Engineer: The target is a YdhG-like domain-containing protein from Lacticaseibacillus: MGSLAEWYQRIPTPDDLTRVESLFANMQAQFPQLKLEFKWNQPMFTDHGTFIMGFNPSKKHLAVAIEPQTMTRFIPQIDKAGYDHSQIIRFPWHKPLDEQLIHDLIAYTIDQKKDATTFWQR

The starting design is an 88-residue minibinder: MSKELLDKLMDLIEELGKKGEIKDPTLQFALMILSMFAVNKGVFEVGDEKLEKEAEKLADDFFGDKPELKEKFYKFRDKIFKELKELR

Where do they meet?

Analyst: The binder's second helix lies across the target's strands, around Gln42, Met44, Asn56, Ala65 and Ile88. Its first helix reaches the target's loop residues Trp40 and Trp120, and its third reaches the target's Arg90. All structures and effects here are computed predictions, with no binding measurements behind them.

Engineer: Each round is compared with the baseline, the best design so far. What does I13Y do in the first helix, where Ile13 only grazes the target's Trp40?

Analyst: It is expected to hurt. The variant has no reliable placement on the target, so contacts can't explain why, though tyrosine may be too bulky here.

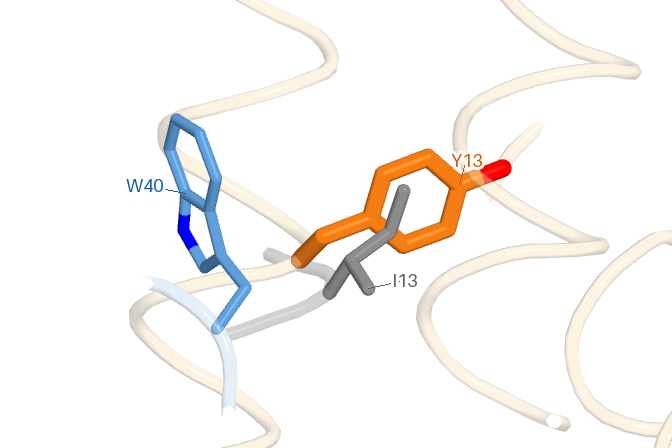
I13Y beside the target's Trp40, with the old side chain gray, the new one orange and target residues blue. These views use one predicted model apiece and draw its polar contacts as dashes; the discussion ignores those that don't recur across predictions.

Engineer: In the second helix, Phe37 rests against the target's Gln87. What about F37L?

Analyst: The modelled interaction holds about steady. Leucine still reaches Gln87, so the ring seems dispensable, although the binder's Met32 and Phe62 lose touch with the target's Met44 and Ile88, respectively. The baseline stays.

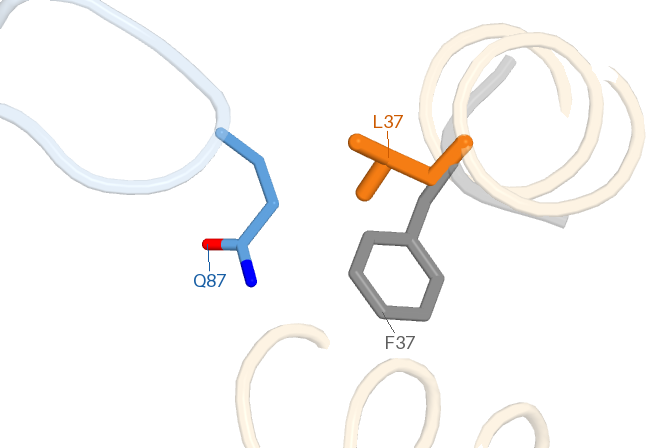
F37L with the target's Gln87.

Engineer: N40W enlarges the binder's Asn40, which sits against the target's Pro68. How does it fare?

Analyst: Predicted binding is much the same, so it isn't kept. Tryptophan meets the same proline, and the extra surface apparently adds little.

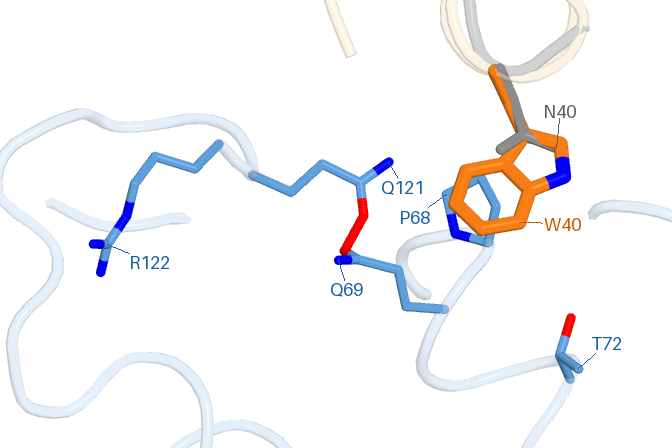
N40W near the target's Pro68, Gln69 and Gln121.

Engineer: Phe29, in the second helix, touches the target's Gln42, Asn56, Ala63, Ala65 and Ile88. What happens with F29H?

Analyst: This is expected to be a far weaker binder, and no trustworthy arrangement emerges. Histidine is smaller and more polar, probably a poor match for the nonpolar alanines and isoleucine.

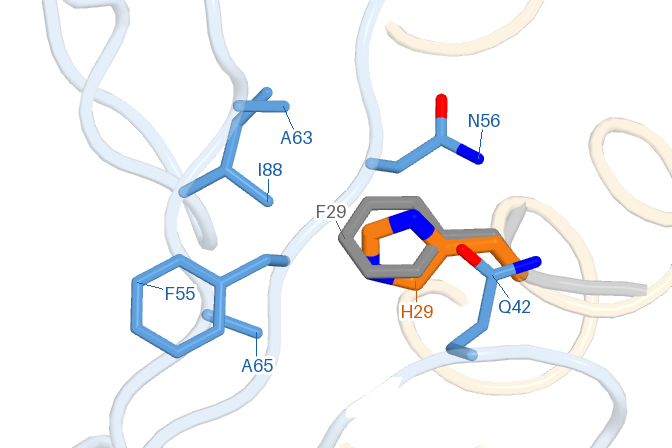
F29H laid onto the earlier design's pose, with the target's Gln42, Asn56, Ala63, Ala65 and Ile88.

Engineer: Next door, Gln28 leans on the target's Trp40 and hydrogen-bonds to its Asn41. And Q28K?

Analyst: It is predicted to boost binding greatly, and becomes the baseline. Lysine stays against Trp40 but drops the hydrogen bond, and the binder repositions. Its Thr26 now bonds to Asn41, while its Pro25 and Phe29 take over from its Met10 against Trp40. Perhaps giving up the glutamine's bond lets the helix settle into a better fit.

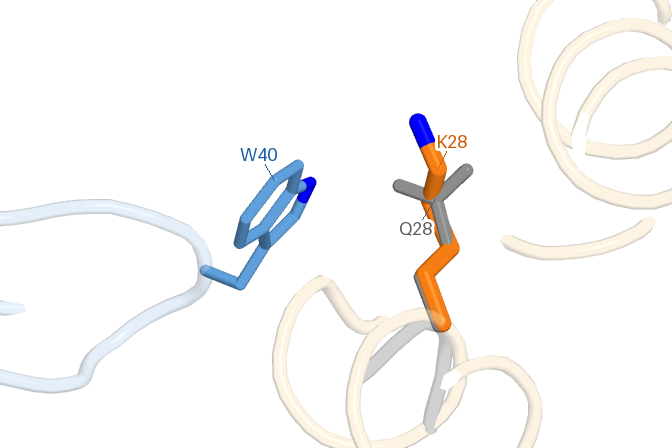
Q28K by the target's Trp40, with the old binder laid onto the new pose.

Engineer: Phe62, in the third helix, now lies against the target's Asn56. What does F62V do?

Analyst: The modelled interaction gets much weaker, leaving no dependable pose to inspect. Valine lacks the ring's reach, and its branching near the backbone suits helices poorly; either could matter.

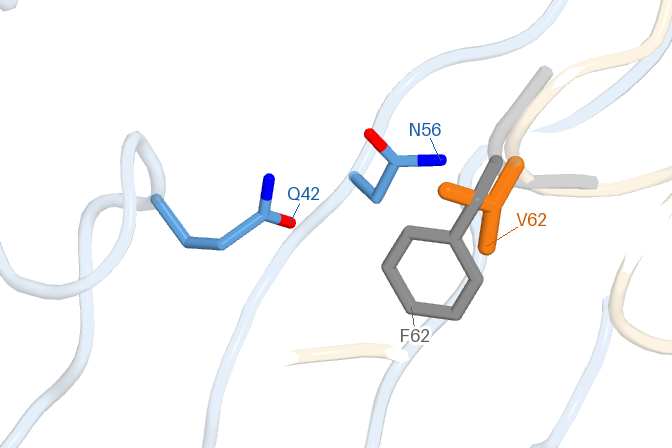
F62V laid onto the earlier design's pose, with the target's Gln42 and Asn56.

Engineer: Ile33, in the second helix, contacts the target's Gln87. Does I33L change anything?

Analyst: It is expected to help, and is carried forward with Q28K. Leucine keeps Gln87 and also reaches the target's Ala65, while the binder's Asp61 gains contact with the target's His61. The two side chains are the same size, so the benefit probably comes from shape, with leucine branching farther from the backbone.

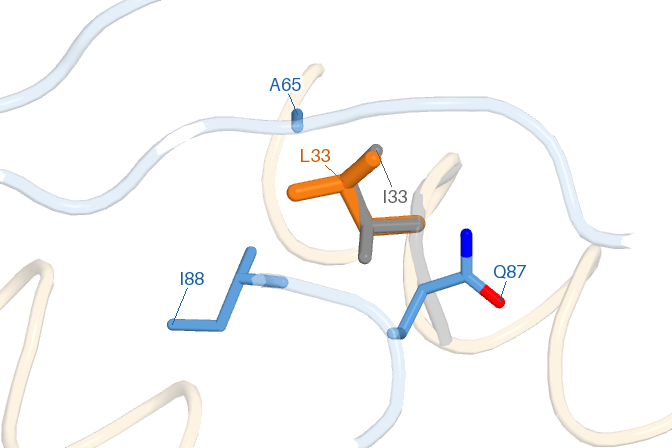
I33L among the target's Ala65, Gln87 and Ile88.

Engineer: What about F62S, again replacing the ring that meets the target's Asn56?

Analyst: That is predicted to diminish binding. Serine hardly reaches Asn56, and the binder's Asp61 loses the target's Ile88, suggesting that the ring supports this side of the interface. The contacts don't explain why serine costs less than valine did on the previous baseline.

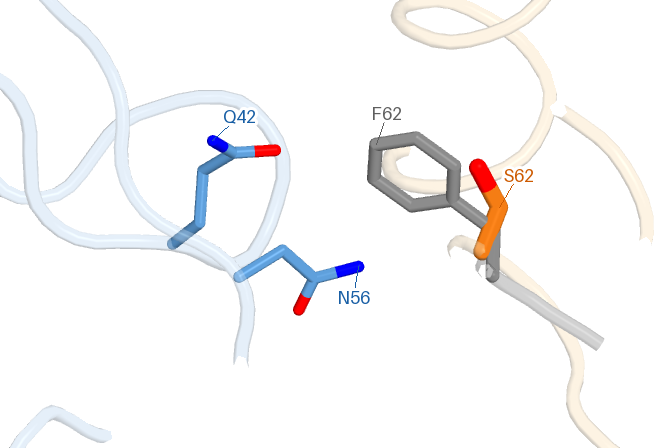
F62S with the target's Gln42 and Asn56.

Engineer: Asp11, in the first helix, has no lasting contact with the target. What comes of D11N?

Analyst: It is expected to make little difference. Asparagine doesn't engage the target either, so this charge seems unimportant. Asp11 stays.

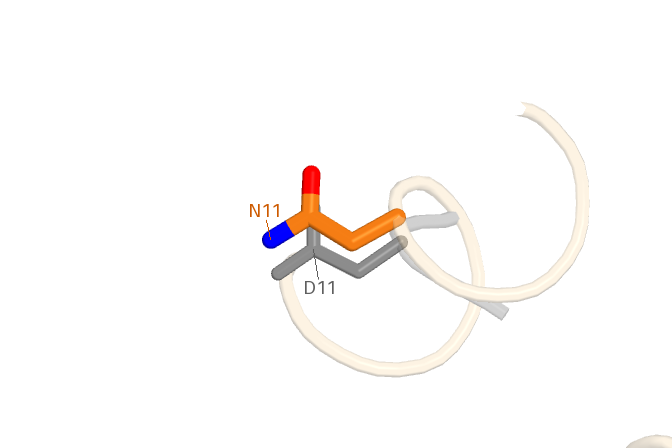
D11N, with no target residue close enough to draw.

Engineer: K18E reverses a charge on the same helix, where Lys18 also stands clear of the target. What follows?

Analyst: The modelled interaction is essentially unchanged, as is the baseline. Glutamate finds no partner on the target, which probably explains the tolerance.

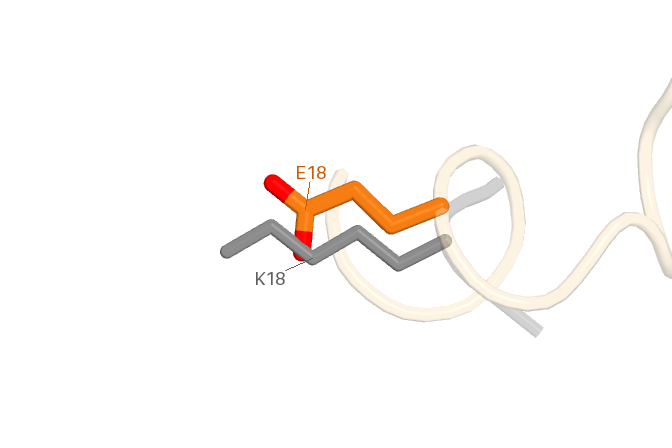
K18E, with no target residue near enough to show.

Engineer: The binder's Leu33 sits against the target's Ala65 and Gln87. How does L33F compare?

Analyst: The variant is expected to be a weaker binder. Phenylalanine keeps those partners and adds the target's Phe51, Ile66 and Trp120, but touching more need not mean fitting better. The ring may crowd a space that leucine fills comfortably.

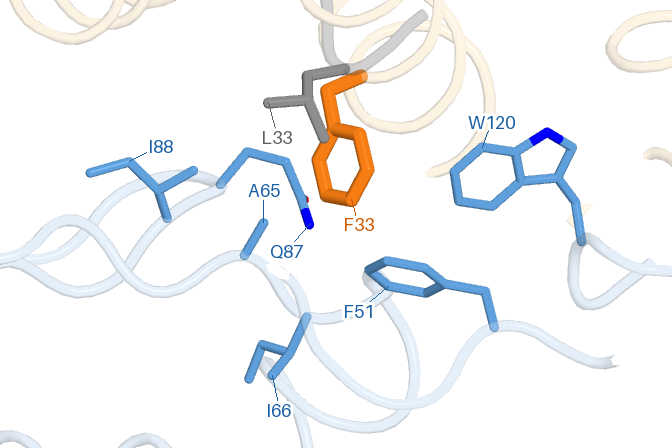
L33F among the target's Phe51, Ala65, Ile66, Gln87 and Trp120.

Engineer: Thr26, early in the second helix, hydrogen-bonds to the target's Asn41. What does T26D do?

Analyst: It is expected to hurt badly. Aspartate still bonds to Asn41, but the binder sits differently and its Asp61 loses the target's His61. A charged group may be costly to tuck in where a neutral hydroxyl sat, so keeping the bond seems insufficient.

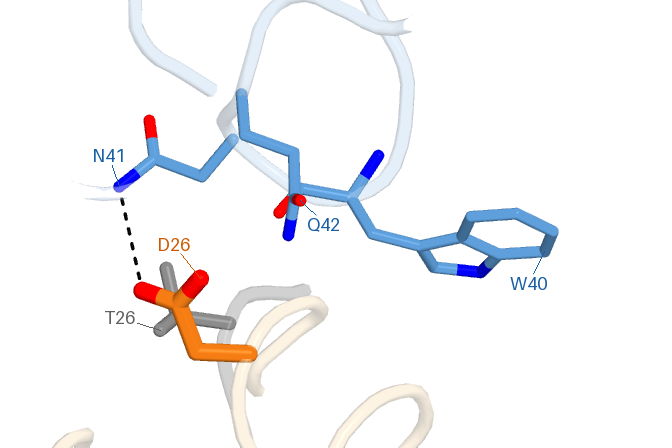
T26D with the target's Trp40, Asn41 and Gln42.

Engineer: And E14D, shortening a first-helix glutamate that just brushes the target's Trp40?

Analyst: Predicted binding hardly moves, and Glu14 stays. Aspartate loses that faint contact, which probably contributes little.

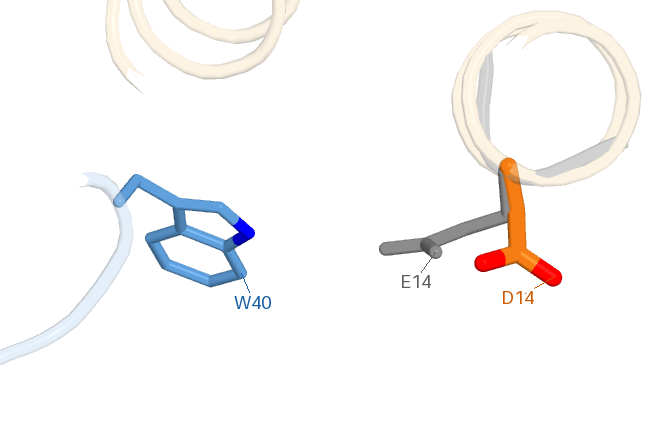
E14D near the target's Trp40.

Engineer: At the binder's tip, Met1 touches the target's Pro68. What about M1I?

Analyst: It is expected neither to help nor to hurt, so the baseline stands. Isoleucine has no persistent contact, suggesting this terminus is not an anchor.

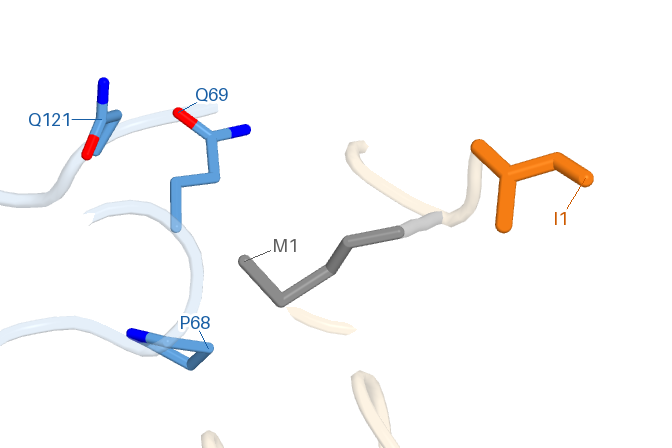
M1I near the target's Pro68, Gln69 and Gln121.

Engineer: F62Y adds a hydroxyl to the binder ring lying against the target's Asn56. What is the effect?

Analyst: The modelled interaction stays about as strong, and Phe62 is retained. Tyrosine preserves the Asn56 contact. Set beside valine and serine, this suggests that a large aromatic side chain matters, with the hydroxyl optional.

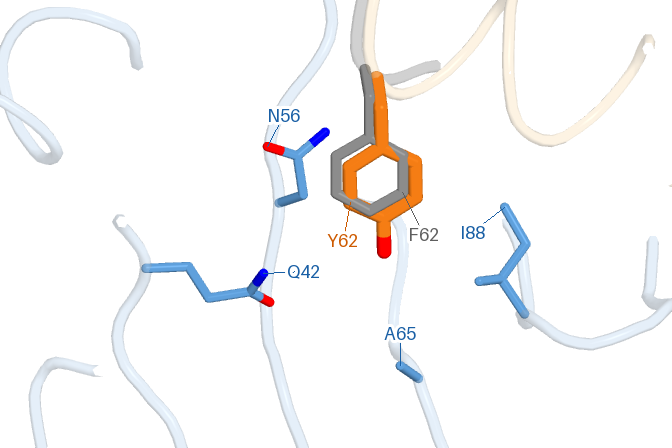
F62Y with the target's Gln42, Asn56, Ala65 and Ile88.

Engineer: Lys3, in the first helix, lies along the target's Arg122. How does K3R do?

Analyst: No real change in binding is predicted, so it isn't adopted. Arginine makes the same contact, and either long, positive side chain seems to serve.

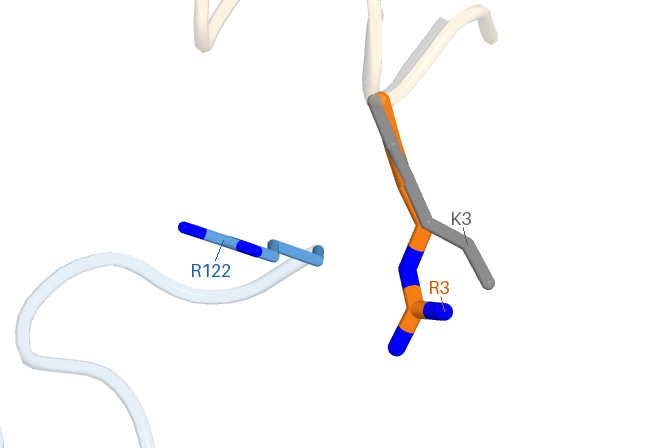
K3R beside the target's Arg122.

Engineer: The binder's Phe29 now nestles among the target's Trp40, Gln42, Met44, Ala65 and Trp120. What happens with F29T?

Analyst: It is predicted to diminish binding sharply. The binder moves, and threonine hydrogen-bonds to the target's Asn41 and Trp40 backbone. The salt bridge from the binder's Asp7 to the target's Arg122 disappears. The new bonds apparently cannot replace a buried ring.

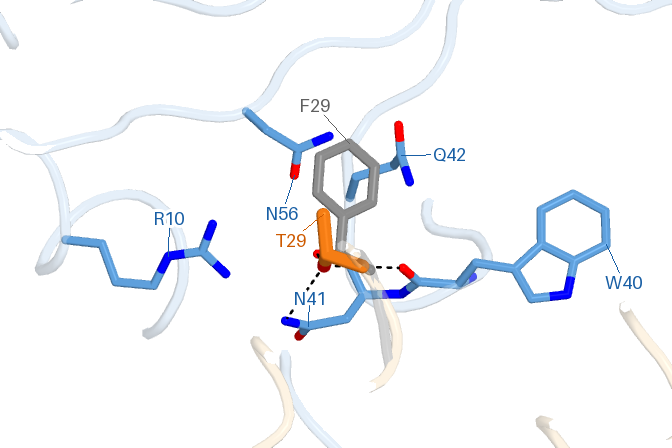
F29T with the target's Trp40, Asn41, Gln42 and Asn56, the old binder laid onto the new pose.

Engineer: And F29S, replacing that same ring in the same cluster?

Analyst: The modelled interaction gets far weaker. Serine forms similar bonds, plus one to the target's Asn56, while the binder again shifts and loses the Arg122 salt bridge. Histidine, threonine and serine together point to a need for nonpolar bulk.

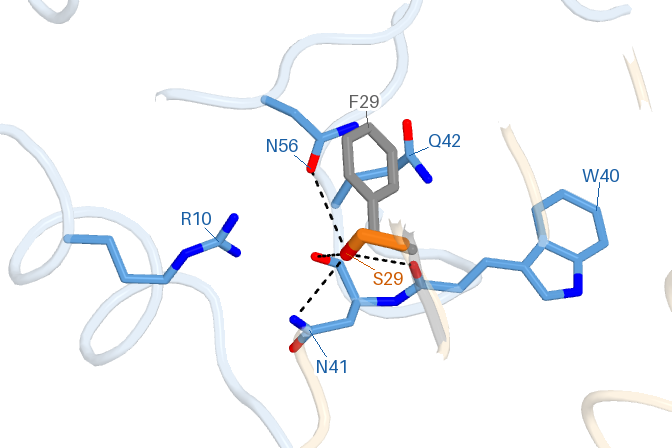
F29S with the target's Trp40, Asn41, Gln42 and Asn56, the old binder laid onto the new pose.

Engineer: In the current baseline, Lys28 only skims the target's Trp40. What does K28E do?

Analyst: It is expected to be about as strong a binder, and Lys28 stays. Glutamate skims Trp40 too. The earlier gain from Q28K therefore probably owes more to replacing glutamine than to adding positive charge.

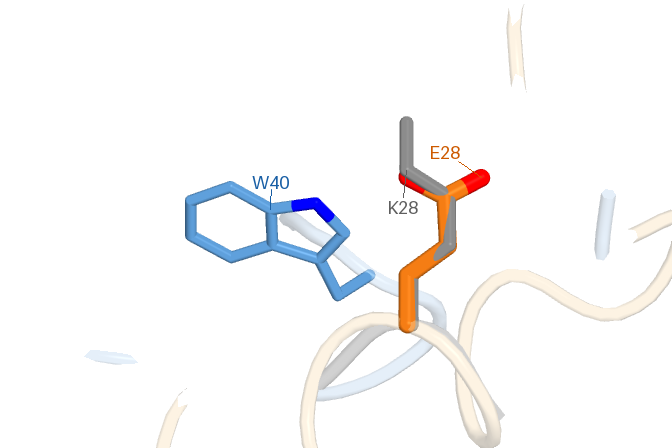
K28E by the target's Trp40.

Engineer: Which design comes out best overall?

Analyst: The one carrying Q28K and I33L: MSKELLDKLMDLIEELGKKGEIKDPTLKFALMLLSMFAVNKGVFEVGDEKLEKEAEKLADDFFGDKPELKEKFYKFRDKIFKELKELR

It is expected to be a far stronger binder than the starting design, and its interface is predicted with confidence.

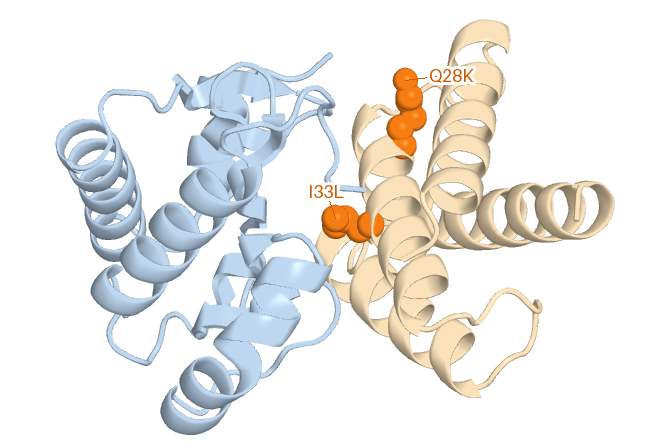
The whole final complex, with the target pale blue, the binder pale orange and side chains that differ from the start as orange spheres.

Engineer: So what does this target want from a binder?

Analyst: The predictions favor a helix anchored by Phe29, buried among the target's Trp40, Met44 and Trp120. Along that helix, they favor leucine at position 33, against the target's Ala65 and Gln87, and neutral threonine at 26, bonding to the target's Asn41. At binder position 28, lysine or glutamate appears preferable to the original glutamine. Position 62 wants phenylalanine or tyrosine against the target's Asn56.

Around this core, the binder's Met10, Met32 and Met36 meet the target's Trp120, and its Asp7, Lys57 and Asp61 form salt bridges with the target's Arg122, Asp84 and Arg90, respectively, though no substitution probes them. Binder positions 1, 3, 11, 14, 18, 37 and 40 tolerate the changes tried without gaining from them.

The predictions argue against polar replacements for Phe29, small side chains at 62, aspartate at 26, phenylalanine at 33 and tyrosine at 13. Overall, they favor a close nonpolar fit at the center over extra bulk or extra hydrogen bonds.